User: How can a minibinder cover a patch of exposed aromatic side chains while also suiting the charged groups around it? My target is the YopX protein domain-containing protein from Thermanaerosceptrum fracticalcis.

Target sequence: MSEFNWSVSVLTKTSKKTRSNGRGGRIREIEFRGKRKDNGEWVYGYYYKDVEGTSILYLRPDGSLDRKKVIPKTVGQYIGLKDRHKKKIYKGDIIKVYDFLAIVEDDHITQMGNIKDFCFSFDTMAEIEKEIEIIGNIYENPELLNTAL

Starting binder: SEEERKEMIKELKEAAKEIKEILEHGELSKEKRNNYAIGLLMIYEVLDLIEDGFDATEEFKELMKKVKELLKQ

Expert: The starting binder lays helix 2 across target Trp6, Tyr98, Phe100, Phe118 and Phe120, near the target's acidic Asp99 and Glu127, while helix 3 meets the target's N-terminal stretch. Every structure and outcome here is a prediction, with no binding measurements behind it.

User: What does mutating the binder with R33E+L70W do?

Expert: It is predicted to be harmful. Binder Arg33's salt bridge to target Asp99 becomes a probably repulsive pairing of acids. Binder residue 70 trades target Phe4 for Phe118, and the pose shifts. The starting design remains the template, the best design so far, on which each trial builds.

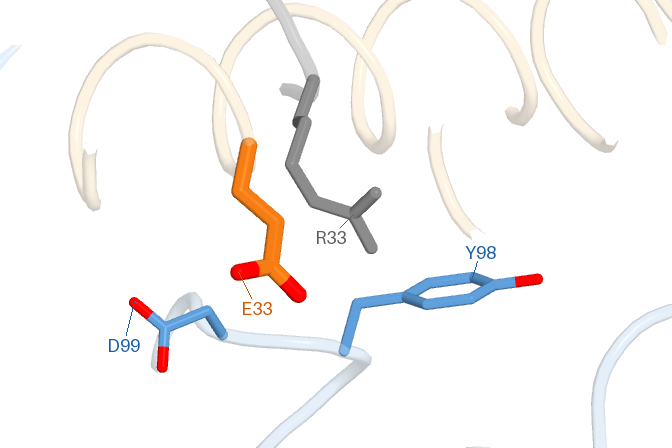
R33E is shown near target Tyr98 and Asp99, with the old side chain gray, the new one orange and target residues blue. Each close-up shows one of several predicted models, with close polar atoms joined by dashes; the text follows the consensus of the predictions, so the two can differ.

User: And N34S+N35D+A37V?

Expert: The modelled interface deteriorates. Binder Asp35 adds a hydrogen bond to target Ser2, and binder Val37 keeps alanine's partners. But binder Ser34, perhaps too short, loses asparagine's hydrogen bond to the target Phe100 backbone.

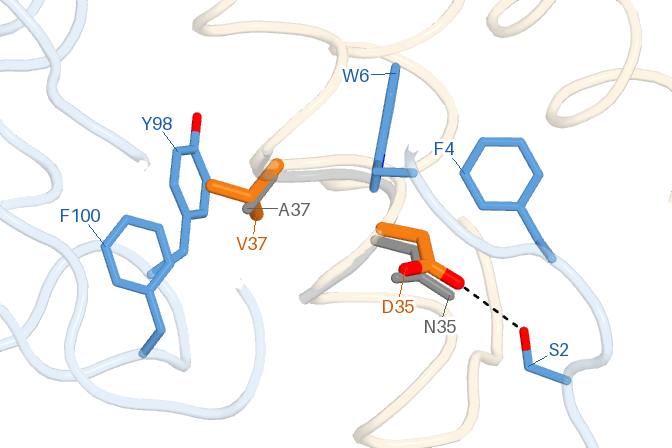
N35D and A37V are shown with target Ser2, Phe4, Trp6, Tyr98 and Phe100.

User: What about L40D+L63F?

Expert: This trial is predicted to diminish binding. Binder Asp40 hydrogen-bonds to target Tyr98, but replacing leucine with a charge may carry a desolvation cost. Binder Phe63 exchanges target Leu11 for Val8 and Val10.

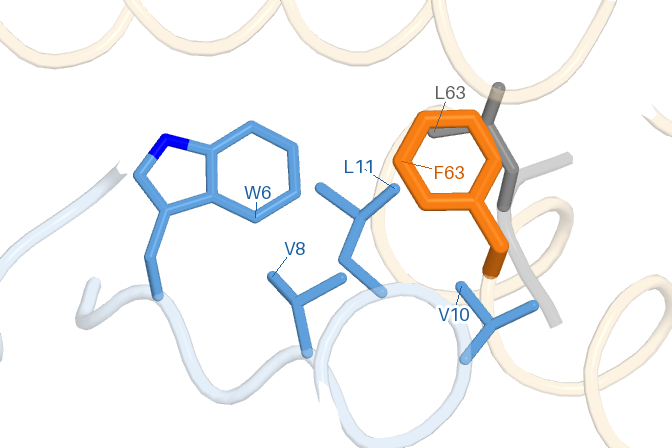
L63F is shown with target Trp6, Val8, Val10 and Leu11.

User: How does L41M+L49W+F54M fare?

Expert: It is predicted to be harmless, leaving the template unchanged. Binder Met41 still meets target Phe100 and Phe120. The other mutations drop contacts with target Thr14, Thr18 and Arg19, suggesting those contribute little here.

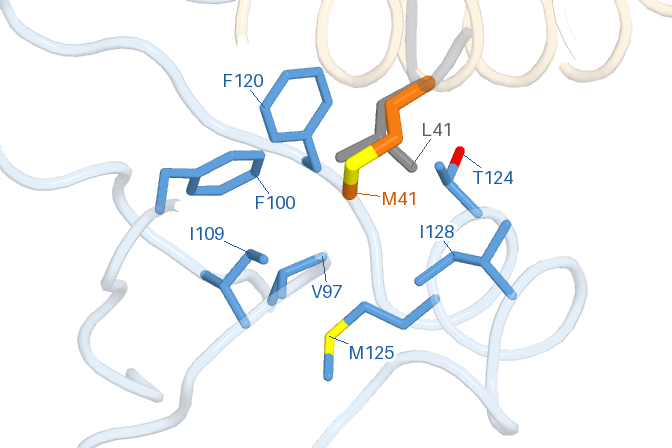
L41M is shown among target Val97, Phe100, Phe120 and Thr124.

User: And E31D+Q73R?

Expert: The modelled interface holds steady, and the template stays. Both binder positions at most graze the target's N-terminus, before and after.

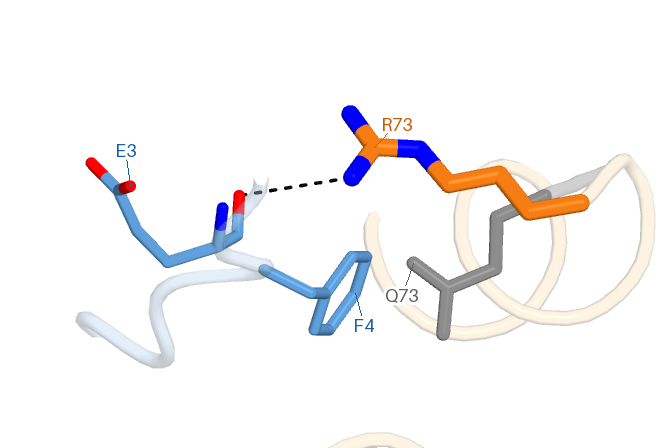
Q73R is shown beside target Glu3 and Phe4.

User: What happens with M42F+K66Q?

Expert: The pair is predicted to boost binding and enters the template. Binder Phe42 keeps methionine's contacts with target Leu11, Phe118 and Phe120 and adds Trp6, plausibly filling the aromatic cluster better. Binder Gln66 replaces lysine's hydrogen bond to the target Asn5 backbone with bonds to target Ser7. Either mutation could be responsible.

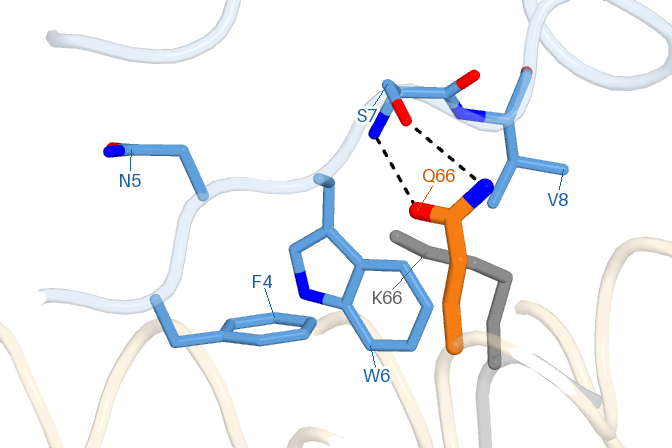
K66Q is shown with target Phe4, Asn5, Trp6, Ser7 and Val8.

User: And N34R+G39A?

Expert: This is predicted to be harmful. Binder Arg34 loses the hydrogen bond to the target Phe100 backbone. Binder Ala39 presses against target Trp6, which glycine only brushes, possibly explaining why binder Asn35's backbone bond to that residue disappears.

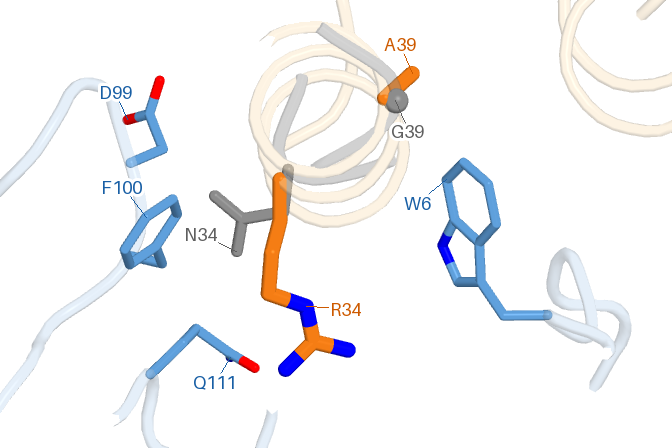
N34R and G39A are shown with target Trp6, Asp99 and Phe100.

User: What of E31Y+I38A+D48Q?

Expert: The modelled interface deteriorates. Binder Tyr31 gains hydrogen bonds to target Phe4 and Asn5, while binder Gln48 switches its bond from target Thr124 to Ser121. Shrinking binder Ile38 abandons target Phe100 and Phe118, a likely cost.

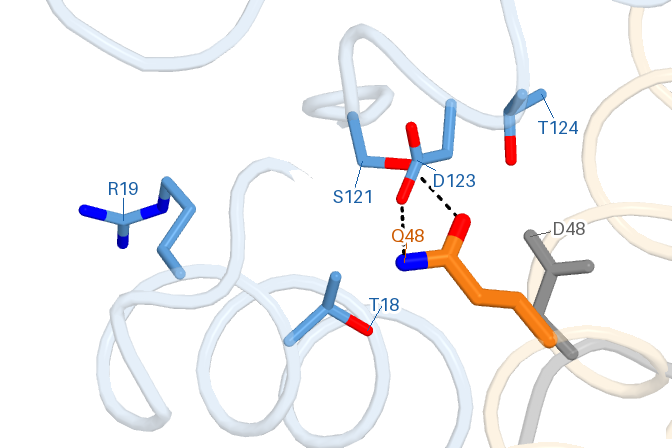
D48Q is shown with target Arg19, Ser121, Asp123 and Thr124.

User: And N34R+L41M+F42K?

Expert: This trial is predicted to diminish binding sharply. No reliable bound arrangement emerges, so contacts cannot explain the result.

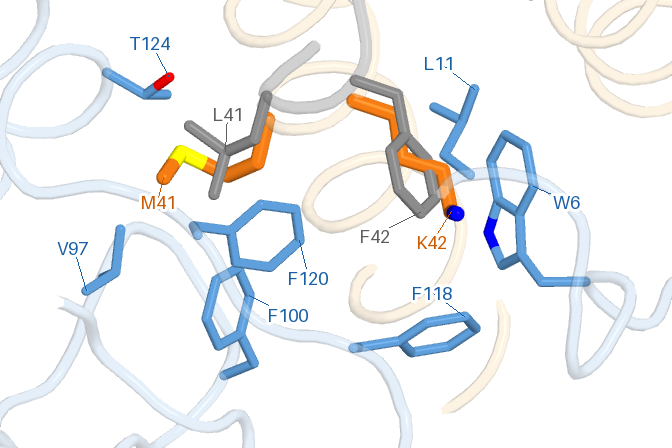
L41M and F42K are shown with target Trp6, Phe100, Phe118 and Phe120.

User: How about L23F+E45Q?

Expert: It is predicted to be harmful. Binder Phe23 touches target Tyr98, as leucine does. Binder Gln45 loses glutamate's hydrogen bond to the target Ser121 side chain, so a carboxylate may suit this hydroxyl-rich spot better.

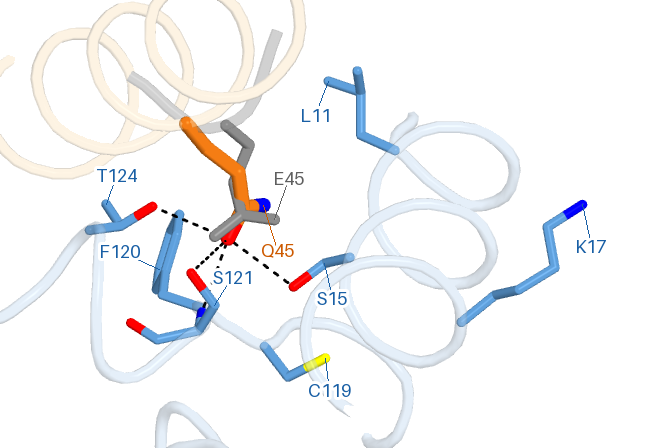
E45Q is shown with target Ser15, Phe120, Ser121 and Thr124.

User: And R33S+A37T?

Expert: The modelled interface improves, and both mutations join the template. Binder Ser33 hydrogen-bonds to target Asp99 in place of the salt bridge, suggesting that a positive charge is unnecessary there. Binder Thr37 keeps target Phe100 and trades Tyr98 for Val97, while binder Leu40 gains target Ile128.

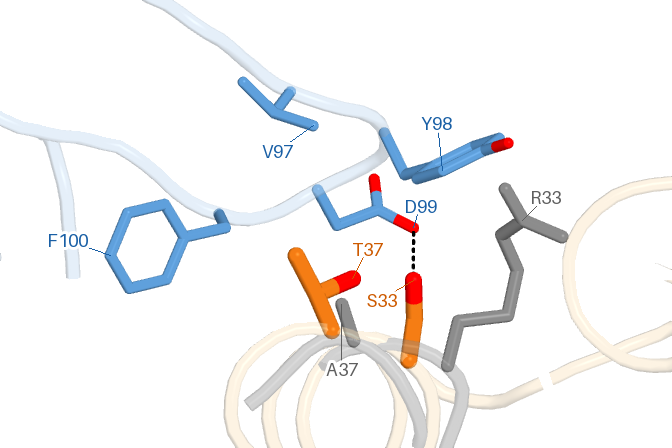
A37T and R33S are shown with target Val97, Tyr98, Asp99 and Phe100.

User: What does E24V+E62Y do?

Expert: It is predicted to be harmless, but is not carried forward. Binder Val24 removes a like charge near target Glu131, and binder Tyr62 extends from target Val10 to Ser7, Val8 and Leu11. The contacts don't explain the lack of gain.

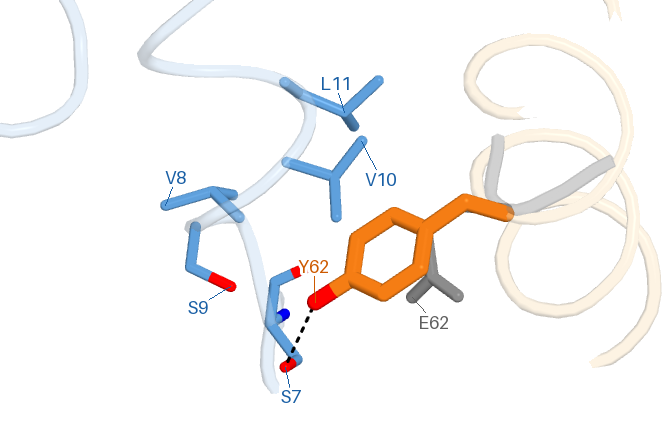
E62Y is shown with target Ser7, Val8, Val10 and Leu11.

User: And N35F+F42K?

Expert: Predicted binding is about the same, so the template stands. Binder Lys42 loses target Phe118 but retains Trp6, Leu11 and Phe120, presumably through its hydrocarbon stem. Binder Phe35 adds packing against target Trp6, which may compensate.

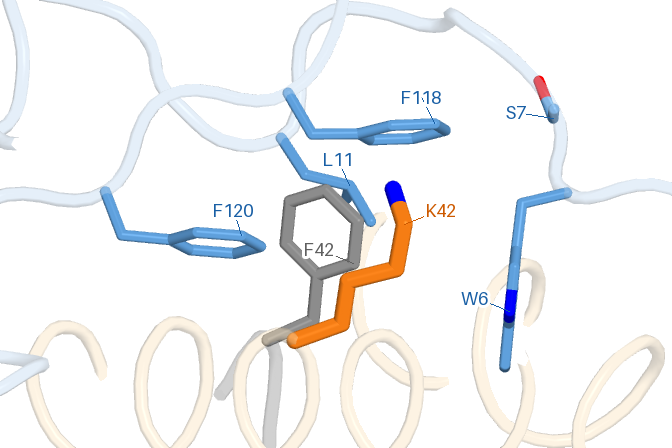
F42K is shown with target Trp6, Leu11, Phe118 and Phe120.

User: What about S33T+Y44V+F54A?

Expert: The modelled interface deteriorates badly. Binder Thr33 lacks serine's hydrogen bond to target Asp99, and binder Ala54 loses target Asn21. Binder Val44 keeps target Glu127 and adds Thr124, but probably covers less surface than tyrosine.

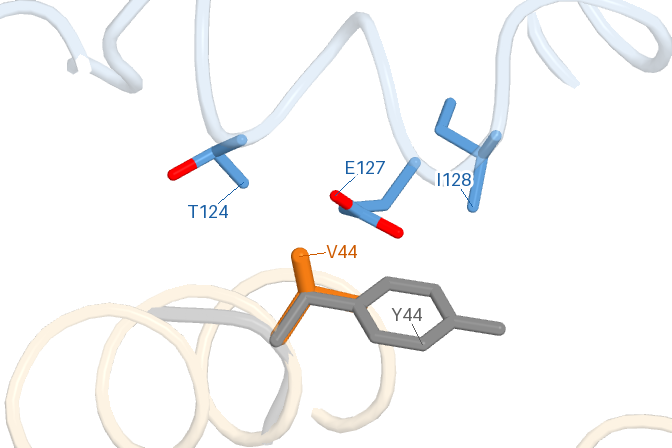
Y44V is shown with target Thr124, Glu127 and Ile128.

User: And I38F+L40Y+E45Q?

Expert: This is predicted to be very harmful. Binder Phe38 reaches further, to target Gln111 and Phe120, while binder Tyr40 leaves target Ile128 for Glu127. The larger rings may crowd the interface. Binder Gln45 also loses a hydrogen bond to target Ser15.

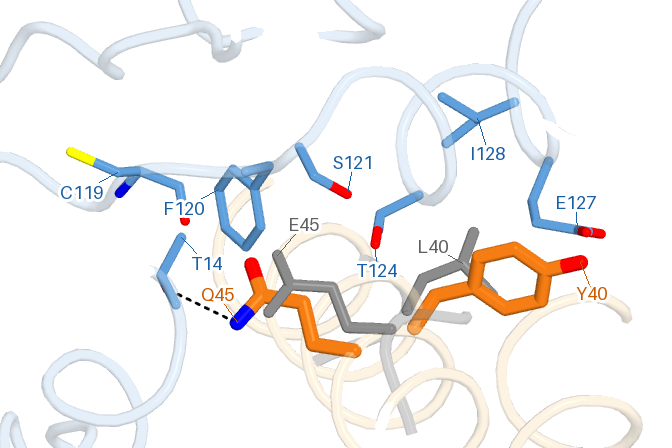
E45Q and L40Y are shown with target Phe120, Thr124, Glu127 and Ile128.

User: How does T37P+F42K fare?

Expert: It is predicted to diminish binding greatly. Binder Pro37 trades target Val97 for Tyr98, and binder Lys42 exchanges target Leu11 and Phe118 for Val10. Since that lysine is tolerated alongside N35F, proline's tendency to distort helices is a plausible contributor.

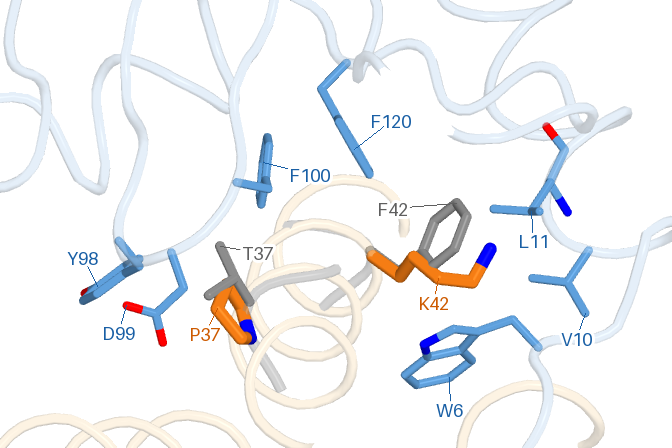
F42K and T37P are shown with target Trp6, Val10, Tyr98, Phe100 and Phe120.

User: And E24D+E31K+L49D?

Expert: The trio is predicted to be helpful and updates the template. Binder Lys31, at a previously unengaged position, forms a salt bridge with target Glu3. Binder Asp49 and Asp52 both pair with target Arg19. Binder Asp24 hydrogen-bonds to target Tyr98 and remains near target Glu131, which now pairs with binder Lys20. Better charge matching around the rim is the likely reason.

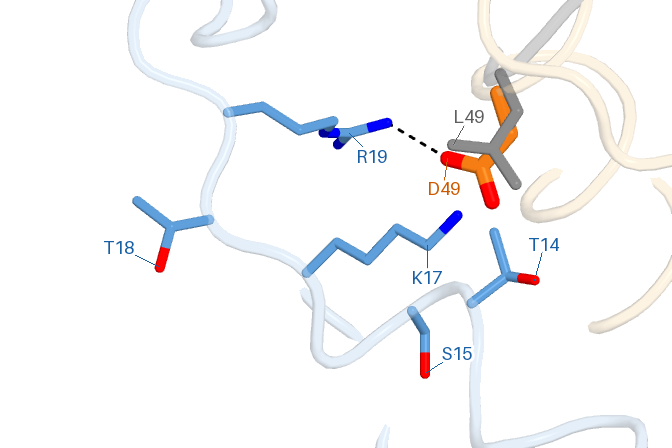
L49D is shown with target Thr14, Lys17 and Arg19.

User: What about N35H+I38L?

Expert: The modelled interface deteriorates. Binder His35 adds a hydrogen bond to the target Phe4 backbone, and binder Leu38 adds target Gln111, Ile115 and Phe120. However, binder Thr37 loses target Val97, and binder Asp52 loses its salt bridge to target Arg19, which may outweigh the gains.

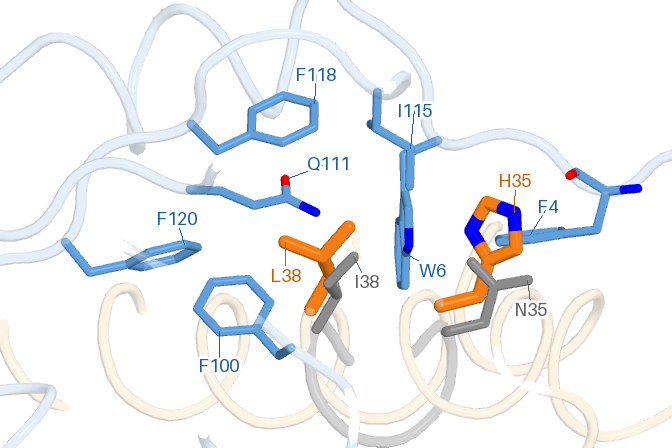
I38L and N35H are shown with target Phe4, Trp6, Phe100, Ile115 and Phe118.

User: Which design comes out best overall?

Expert: The one carrying E24D+E31K+R33S+A37T+M42F+L49D+K66Q, whose modelled interface is confidently placed and far better than the starting one.

Its sequence: SEEERKEMIKELKEAAKEIKEILDHGELSKKKSNNYTIGLLFIYEVLDDIEDGFDATEEFKELMKQVKELLKQ

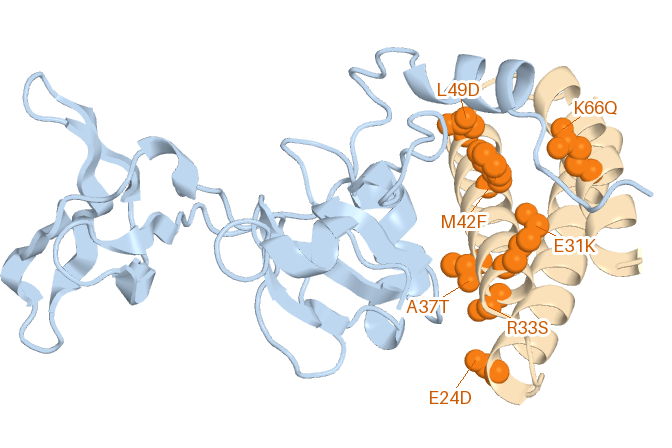
The final complex is shown with the target pale blue, the binder pale orange and side chains that differ from the start as orange spheres.

User: So what does this target want from a binder?

Expert: The predictions favor a hydrophobic centre on helix 2, with binder Ile38, Leu41 and Phe42 together covering target Trp6, Phe100, Phe118 and Phe120, and binder Leu40 against target Ile128. On helix 3, binder Leu63 and Leu70 flank target Trp6, while binder Gln66 hydrogen-bonds to the target Ser7 backbone.

Around that centre they favor matched polar partners: a small hydroxyl at binder position 33 for target Asp99, a positive charge at binder 31 for target Glu3, and acids at binder 49 and 52 for target Arg19. They also favor retaining binder Asn34, Thr37, Tyr44 and Glu45.

Because every trial combines mutations, these individual preferences are inferences. With that caveat, the predictions argue against an acid at binder position 33, proline at 37, alanine, leucine or phenylalanine at 38, and aspartate or tyrosine at 40. Lysine at binder 42 is risky, although tolerated in one combination. Extra contacts alone do not reliably improve predicted binding; the favored design pairs a well-fitted hydrophobic centre with a complementary rim.